# Fitting a minibinder to the hydrogenase chaperone HybE

A phenylalanine at the end of a strand is the landmark of this site on HybE, a [NiFe]-hydrogenase assembly chaperone from an unclassified Thioalkalivibrio. Around it lie leucines, a helix bearing a glutamate, and loops carrying tryptophans. The starting binder was a 75-residue chain of five strands and two helices.

Target sequence: MEPPAVHVRRRLETSFQLVQKQRMRAMALCNPVLDVEALGFGELPDRTGRLGVLITPWSMNLIHLPVGAALSEGHVGSRTLPVGEVDFVGAAEVGFGAFESCSLFSPVLQFPDQLTARAVANETLGLLLGETTESGDADWSRLPMKEGRAIRASGGPVDIAVDRRRFLRGAWRDGKR

Starting binder: MVRYKKSKDYYAIELKGFSIYGFIIPFNYLLLIRKKGIHNIKLPKPSTEEDIKEMIKDFKENEEEFYEKYIKPLL

Predicted structure:
């Protein structure tokens, strides 16, 4: 007997693999290196439903499966997750049924391979569930707190204002300076 | 504890602040995860690791000023 989360992922993947086959022509911004893949779908800590991420060639979405009735198709509602309130839109798909969706990325052309998309999806899910991912992840860096440097003062209003304007019109910092 | 991860094609930043939980940044896309929701934002260009370090430093020094500088303009 397979675990419930595995069963949900398989059903969701099967449904959206069919969507891919039937609607490929209508999805002009599909990423050819990505496949349909569902991640997560373990029970939420408060047992109100299941949460996971669905990767497709055209989008990456957070998917919520409530214990009770899902939001009606097209209707927006708020759900309380460990990190806070998240808005979902009710949806339904043939072969799977009703679910709730929140867009994470659309399109997904920035992802060079399935492994990277999976990693981003797993990182997103971990942050949303409030889980610390210490096992098996040696790539995290922790920055020490800089005490005694007047960085907040010297990087103060003038630097902050310049950085904010460049952030709104460019990356966090303009490296061409 | 504040930490970040640099992978080949994205950054993940875990802040666990009072209202801002973190970011996921694949290239010039930014996914902001905060208490009041999830926001998808397209940046004009990719962040550098030094951008990430500076942002985290500002967060650690003053979370309120961090919000005004980095978050409020995005919303």
């Amino acid at each position: 007997m397979e675990p419930p989360a595995v069963h949900v992922r398989r059903r969701l993947e099967t449904s959206f693999q069919l969507v891919q086959k039937q609607r490929m022509r209508a999805m002009a911004l599909c990423n050819p290196v990505l496949d349909v893949e569902a991640l997560g779908f373990g029970e939420l800590p408060d047992r109100t439903g299941r949460l996971g991420v669905l990767i497709t060639p055209w989008s990456m979405n957070l998917i919520h499966l409530p214990v009770g009735a899902a939001l009606s198709e097209g209707h927006v509602g708020s759900r309380t997750l460990p990190v806070g309130e998240v808005d979902f839109v009710g949806a339904a798909e043939v072969g799977f049924g009703a679910f709730e969706s929140c867009s994470l990325f659309s399109p997904v052309l920035q992802f060079p391979d399935q492994l990277t998309a999976r990693a981003v999806a797993n990182e997103t899910l971990g942050l949303l569930l409030g889980e610390t991912t210490e096992s098996g992840d040696a790539d995290w860096s922790r920055l020490p707190m800089k005490e005694g440097r007047a960085i907040r003062a010297s990087g103060g209003p003038v630097d902050i204002a310049v950085d904010r304007r460049r952030f709104l019109r460019g990356a966090w910092r303009d490296g061409k300076r | 504890m504040v930490r970040y991860k640099k992978s080949k094609d994205y950054y993940a930043i875990e802040l666990k602040g009072f209202s801002i939980y973190g970011f996921i940044i694949p290239f010039n896309y930014l996914l902001l995860i905060r208490k009041k929701g999830i926001h998808n934002i397209k940046l004009p260009k990719p962040s550098t690791e030094e951008d990430i370090k500076e942002m985290i430093k500002d967060f650690k020094e003053n979370e309120e000023e961090f919000y005004e500088k980095y978050i409020k303009p995005l919303l």

All structures here were predicted by computer, and every outcome was calculated from the modelled interface rather than measured. Each mutant was built on the best design so far, the incumbent, and compared with it.

## 1. Position 22

The first mutant put alanine in place of Gly22, a residue in the binder's third strand with no steady hold on the target. It came out far behind in the prediction, and no reliable placement on HybE emerged. Contacts do not explain this, but the binder's own fold may need glycine's flexibility or small size here.

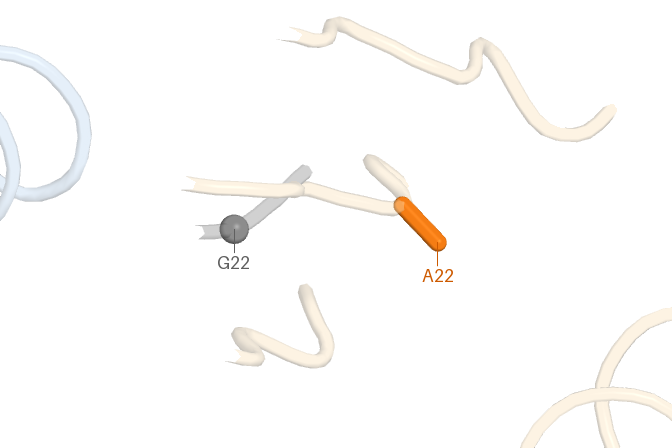
Alanine in place of Gly22 on the earlier pose, with the old residue gray, the new orange, and no target residue (blue in close-ups) near enough to draw. Here and below, any dashes link polar atoms that lie close in one sampled model; some don't hold up in repeat predictions, and the text doesn't count them.

## 2. Positions 3 and 4

The binder's first strand took lysine in place of Arg3 and phenylalanine in place of Tyr4. Arg3 had rested on the target's Thr132, Trp140 and similarly charged Arg142, while Tyr4 touched Leu143 and made a backbone hydrogen bond with Ser141.

The modelled interaction got much weaker. Lys3 only grazed the target's Thr132 and Glu134, and Phe4 moved onto Trp140 without the backbone bond. The strand seemed to have slipped, though neither swap could be singled out.

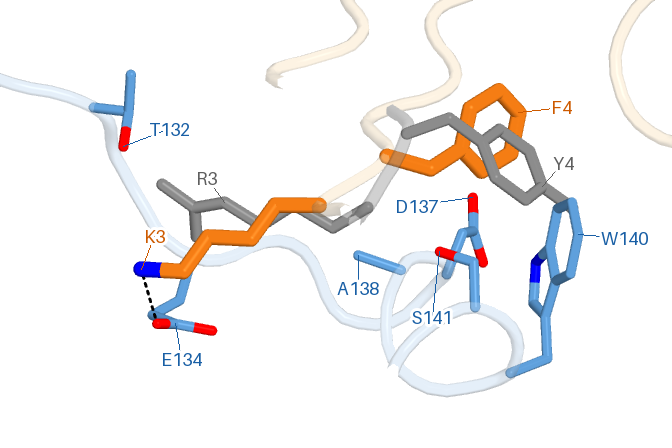
Lysine in place of Arg3 and phenylalanine in place of Tyr4, near the target's Thr132, Glu134, Trp140 and Ser141.

## 3. Positions 31 and 60

Next came valine in place of Leu31 and leucine in place of Lys60. From the binder's fourth strand, Leu31 had reached the target's Leu104, Phe105 and Thr124. Lys60, in the first helix, had touched the target's Met145 and hydrogen-bonded to the Leu143 backbone.

This was expected to be a far weaker binder. Val31 kept only Phe105, and Leu60 made no lasting contact. Valine's shorter reach and the loss of lysine's amino group were both plausible causes.

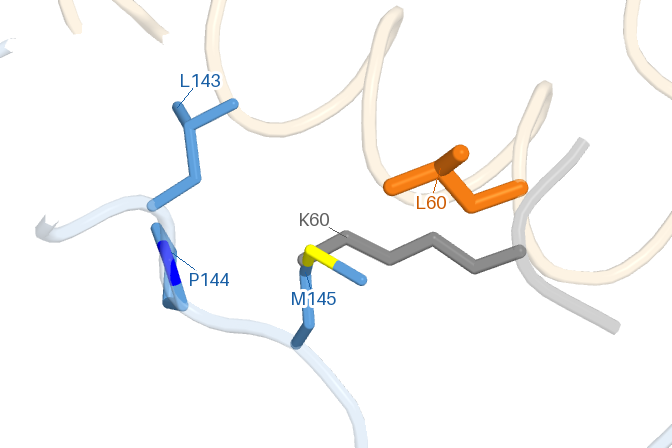
Leucine in place of Lys60, beside the target's Leu143, Pro144 and Met145.

## 4. Positions 1 and 34

This mutant had lysine in place of Met1, which had leaned on the target's Arg142, and tryptophan in place of Arg34, which had brushed Val83. The pair was predicted to be strongly deleterious.

Neither new residue engaged HybE, and the shifted binder lost the backbone bond from its Gly37 to the target's Glu85. Charge repulsion from Arg142, or tryptophan's bulk disturbing the binder's sheet, might have been responsible.

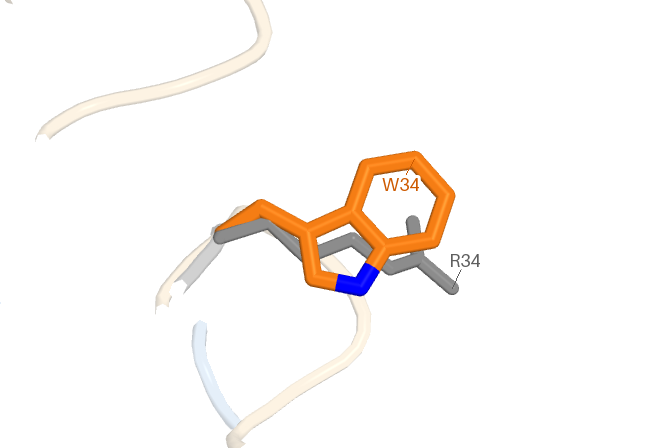
Tryptophan in place of Arg34, with no target residue close enough to show.

## 5. Positions 53 and 56

In the binder's first helix, methionine went in place of Lys53 and valine in place of Ile56. Both old residues had met the target's Leu143, the lysine only faintly. The prediction put this mutant well behind.

Both replacements packed against Leu143, but the binder moved, losing contacts with the target's Arg142 and Trp172. The local contacts gave no clear explanation.

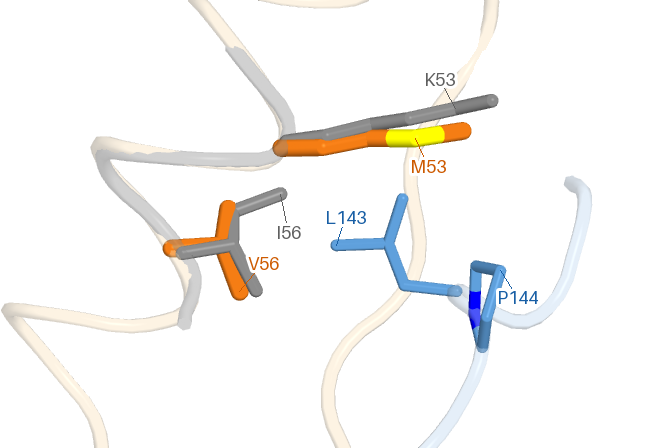
Methionine in place of Lys53 and valine in place of Ile56, by the target's Leu143 and Pro144.

## 6. Position 9

Asparagine in place of Asp9 removed a charge from a binder loop lying against the target's Pro112 and Thr116. The swap was predicted to be neutral, and the incumbent stayed.

Asn9 kept both neighbours and hydrogen-bonded to Thr116, so the charge appeared dispensable. The binder's Leu30, Met55 and Tyr70 also left the target's Trp172 without evident net cost.

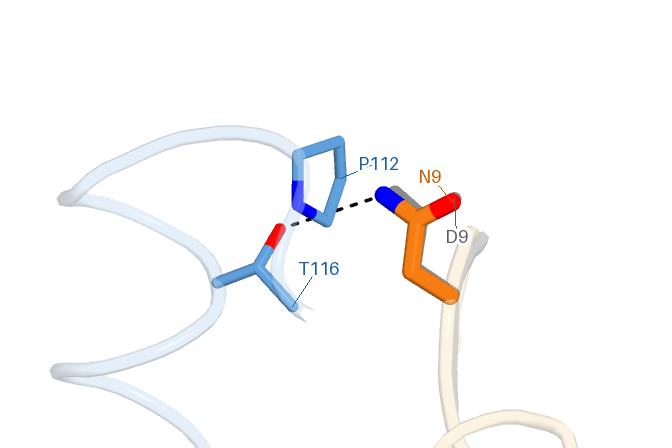
Asparagine in place of Asp9, next to the target's Pro112 and Thr116.

## 7. Position 26

The binder's third strand received isoleucine in place of Pro26, which had sat against the target's Phe105 and Phe111. The modelled interaction got stronger, and this mutant became the incumbent.

Ile26 held both rings and added the target's Gln110. A larger, branched hydrocarbon probably filled this aromatic corner better, and isoleucine also suits a strand better than proline does. The Trp172 contacts disappeared again, suggesting that they were not essential.

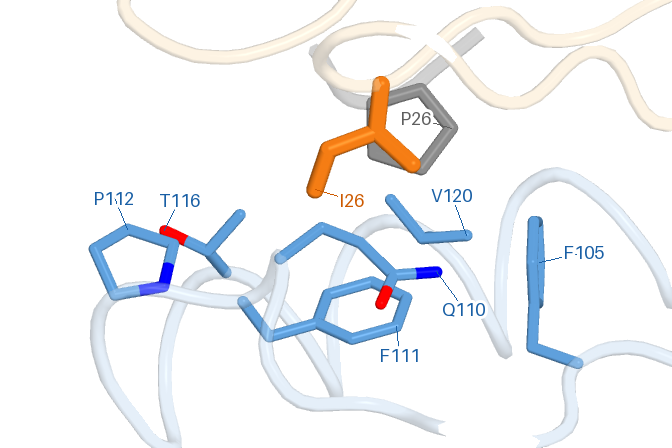
Isoleucine in place of Pro26, among the target's Phe105, Gln110 and Phe111.

## 8. Positions 14 and 36

Phenylalanine in place of Glu14 was paired with glutamate in place of Lys36. Glu14, in the binder's second strand, had contacted the target's Leu127 and Trp140, while Lys36, in a loop, skimmed Glu85. The mutant came out behind in the prediction.

Phe14 touched only Leu127. Glu36 stayed near Glu85, and the neighbouring backbone bond from the binder's Gly37 was lost. Repulsion between the glutamates was a possible cause, though the phenylalanine could also have contributed.

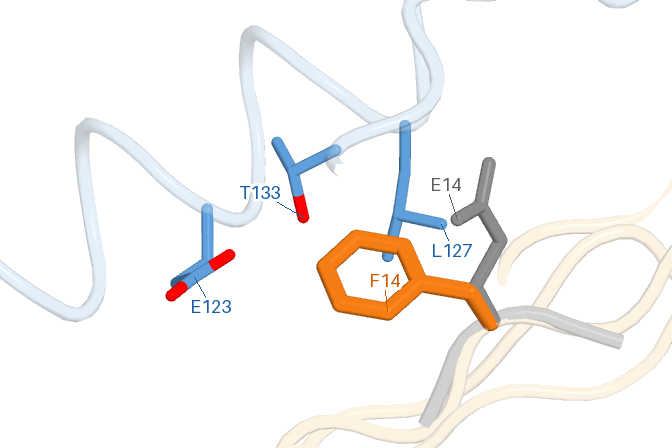
Phenylalanine in place of Glu14, near the target's Glu123, Leu127 and Thr133.

## 9. Positions 12 and 26

Here the binder had lysine in place of Ala12, which had faced the target's Glu123, and proline back in place of Ile26, which had touched Phe105, Gln110 and Phe111. A much weaker binder was expected.

Lys12 formed a salt bridge with the target's Glu123, hydrogen-bonded to Thr133 and touched Leu127, while Pro26 gave up Gln110. Undoing the earlier gain probably explained part of the drop, and the new polar bonds did not make up for it.

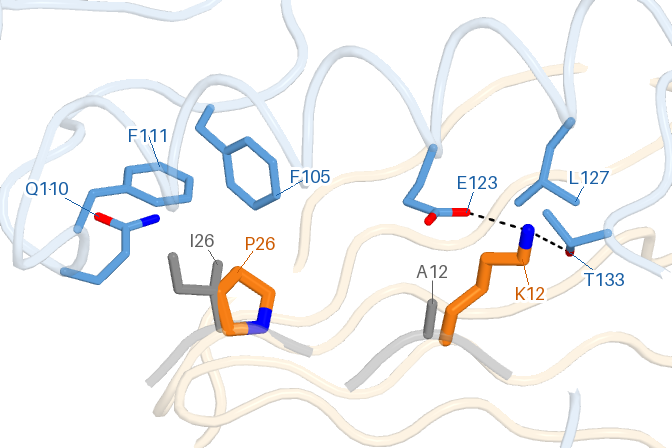
Lysine in place of Ala12 and proline in place of Ile26, with the target's Phe105, Phe111, Glu123 and Thr133.

## 10. Positions 4 and 35

The swaps were histidine in place of Tyr4 and arginine in place of Lys35. These binder residues had made backbone hydrogen bonds with the target's Ser141 and Glu85, respectively. The modelled interaction weakened sharply.

The binder docked differently, with His4 against the target's Arg173 and Arg35 out of steady contact. Since the lost bonds had come from the backbone, side-chain chemistry offered no direct explanation.

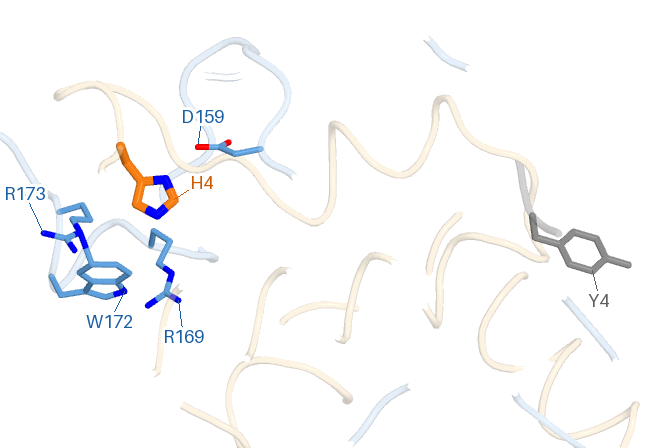
Histidine in place of Tyr4, near the target's Asp159, Arg169, Trp172 and Arg173.

## 11. Positions 9 and 40

Asparagine in place of Asp9 returned, now with glutamine in place of Asn40. In the incumbent, Asp9 touched the target's Pro112 and hydrogen-bonded to Thr116, while Asn40, in the fifth strand, bonded to the target's Leu104 backbone. The combination was predicted to be beneficial, and both swaps entered the new incumbent.

Asn9 retained the Thr116 bond. Gln40 packed against the target's Ser103 and Leu104, hydrogen-bonding to the Ser103 side chain and the backbones of Ser103 and Ser106. Its extra methylene probably brought the amide within reach of these partners. The earlier neutral result for Asn9 pointed toward Gln40 as the contributor, but glutamine was never tried alone.

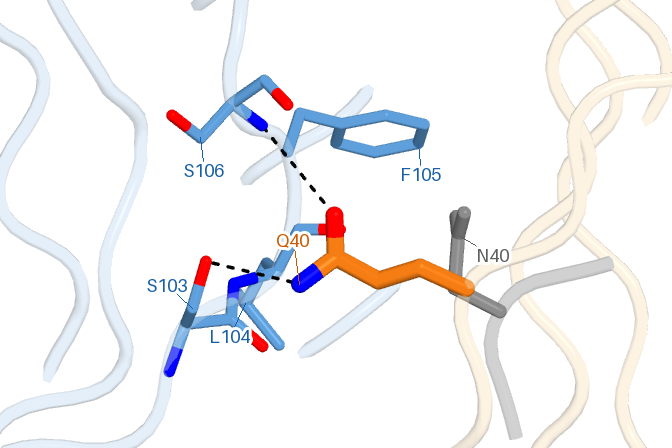
Glutamine in place of Asn40, alongside the target's Ser103, Leu104, Phe105 and Ser106.

## 12. Positions 38 and 74

Methionine went in place of both Ile38 and Leu74. Ile38, in the binder's fifth strand, had nestled among the target's Val86, Leu104 and Leu128, and Leu74, in the second helix, had met Leu168. This mutant fell far behind in the prediction.

In a different pose, Met38 kept those partners and added the target's Cys102, while Met74 merely brushed Pro157 and Asp159. Flexible methionine may have seated less firmly than a branched residue at either position.

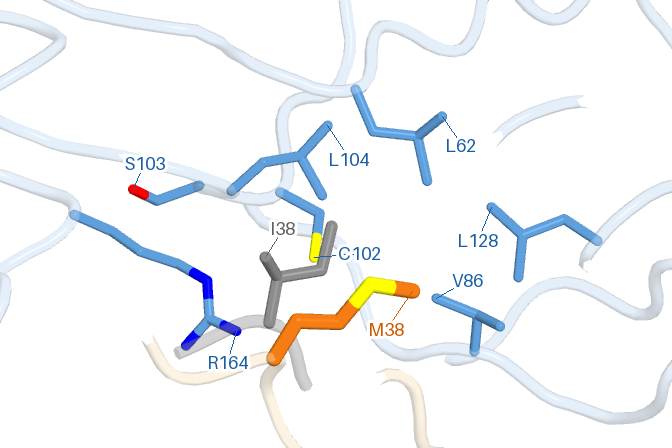
Methionine in place of Ile38, amid the target's Val86, Cys102, Leu104 and Leu128.

## 13. Positions 36 and 53

This mutant carried glycine in place of Lys36, which had only grazed the target's Glu85, and arginine in place of Lys53, by now clear of HybE. It was expected to be a weaker binder.

The pose changed, yet Gly36 still skimmed Glu85 and Arg53 found no partner. These contacts did not explain the result, although glycine might have loosened the binder's loop.

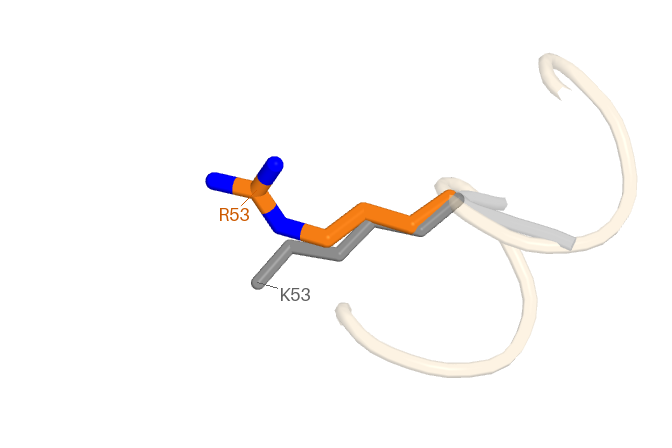
Arginine in place of Lys53, too far from the target for any of its residues to appear.

## 14. Positions 3 and 48

Lysine in place of Arg3 was tried with serine in place of Thr48, a binder loop residue without steady target contact. Arg3 had packed against the target's Trp140 and hydrogen-bonded to Thr132. The modelled interaction got weaker.

Lys3 kept only Trp140, Ser48 stayed clear, and the binder's Gln40 lost its hold on the target's Ser103. Arginine's broad guanidinium group may suit Thr132 better, but both mutants with Lys3 carried another swap.

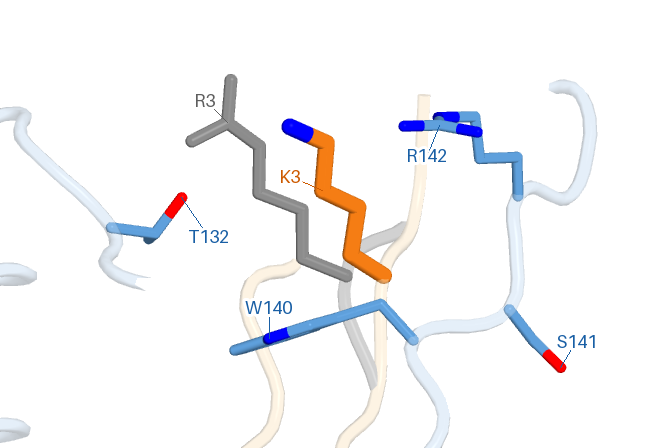
Lysine in place of Arg3, near the target's Thr132, Trp140, Ser141 and Arg142.

## 15. Position 31

Glutamate in place of Leu31 altered the binder residue lying on the target's Leu104 and Phe105. This single swap was predicted to be highly deleterious.

The binder adopted another pose, with Glu31 touching only Phe105. Burying a carboxylate against a nonpolar surface is costly, which was the likely problem. Valine had also lost Leu104, suggesting that both length and hydrophobicity mattered.

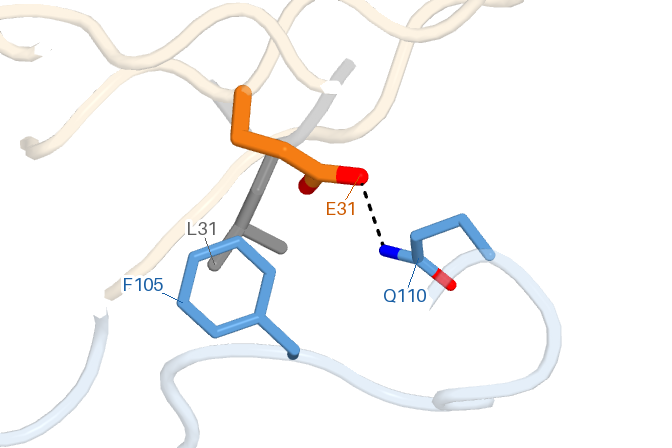
Glutamate in place of Leu31, beside the target's Phe105 and Gln110.

## 16. Position 4

The binder took leucine in place of Tyr4, which now rested on the target's Trp140. The mutant came out level in the prediction and was not carried forward.

Leu4 had no steady contact, and hydrogen bonds from the binder's Tyr10 and Gly37 were lost, while its Ile24 gained the target's Phe105. The ring at position 4 therefore seemed dispensable, at least in this incumbent.

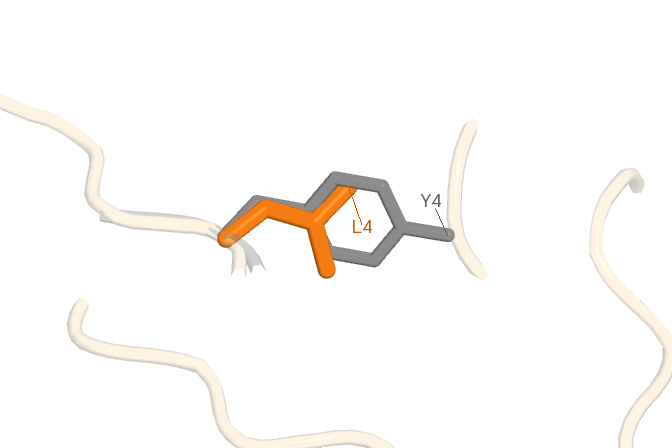
Leucine in place of Tyr4, with no target residue within drawing range.

## What HybE asked of a binder

The best design was mutant 11, with asparagine in place of Asp9, isoleucine in place of Pro26 and glutamine in place of Asn40. Its interface was confidently modelled, and it was expected to be a far stronger binder than the start.

Final binder: MVRYKKSKNYYAIELKGFSIYGFIIIFNYLLLIRKKGIHQIKLPKPSTEEDIKEMIKDFKENEEEFYEKYIKPLL

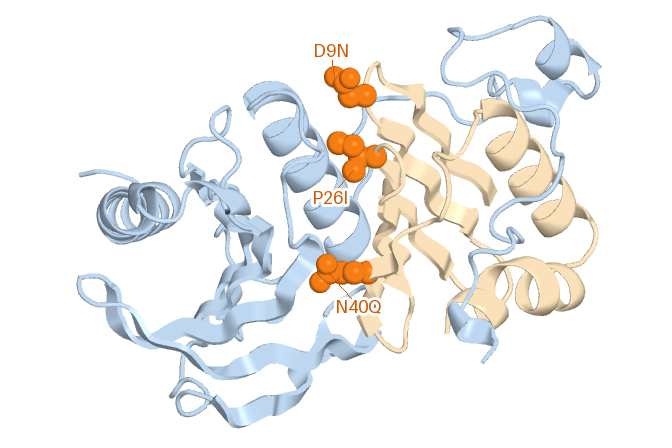
The final complex, with HybE pale blue, the binder pale orange and the changed side chains as orange spheres.

The predictions favored branched hydrophobic residues across the binder's sheet: isoleucine at 26 against the target's Phe105 and Phe111, and leucine at 31 over Leu104 and Phe105. The binder's Ile24, Ile33 and Ile38 extended this surface toward the target's Val86, Leu127 and Leu128, though none was tested alone.

Around that core, the favored model used polar side chains: binder Gln40 at the target's Ser103 and Ser106, Arg3 at Thr132, and Lys5 and Tyr10 at Glu123. The backbone at binder positions 35 and 37 paired with the target's Glu85. Position 9 accepted aspartate or asparagine, position 4 tolerated leucine, and contact with the target's Trp172 seemed optional.

The predictions argued most clearly against alanine in place of Gly22 and an acidic residue at 31. Less certainly, because the swaps came in pairs, they disfavored shortening Leu31, lysine at 3 or 12, methionine at 38, and replacing Lys36.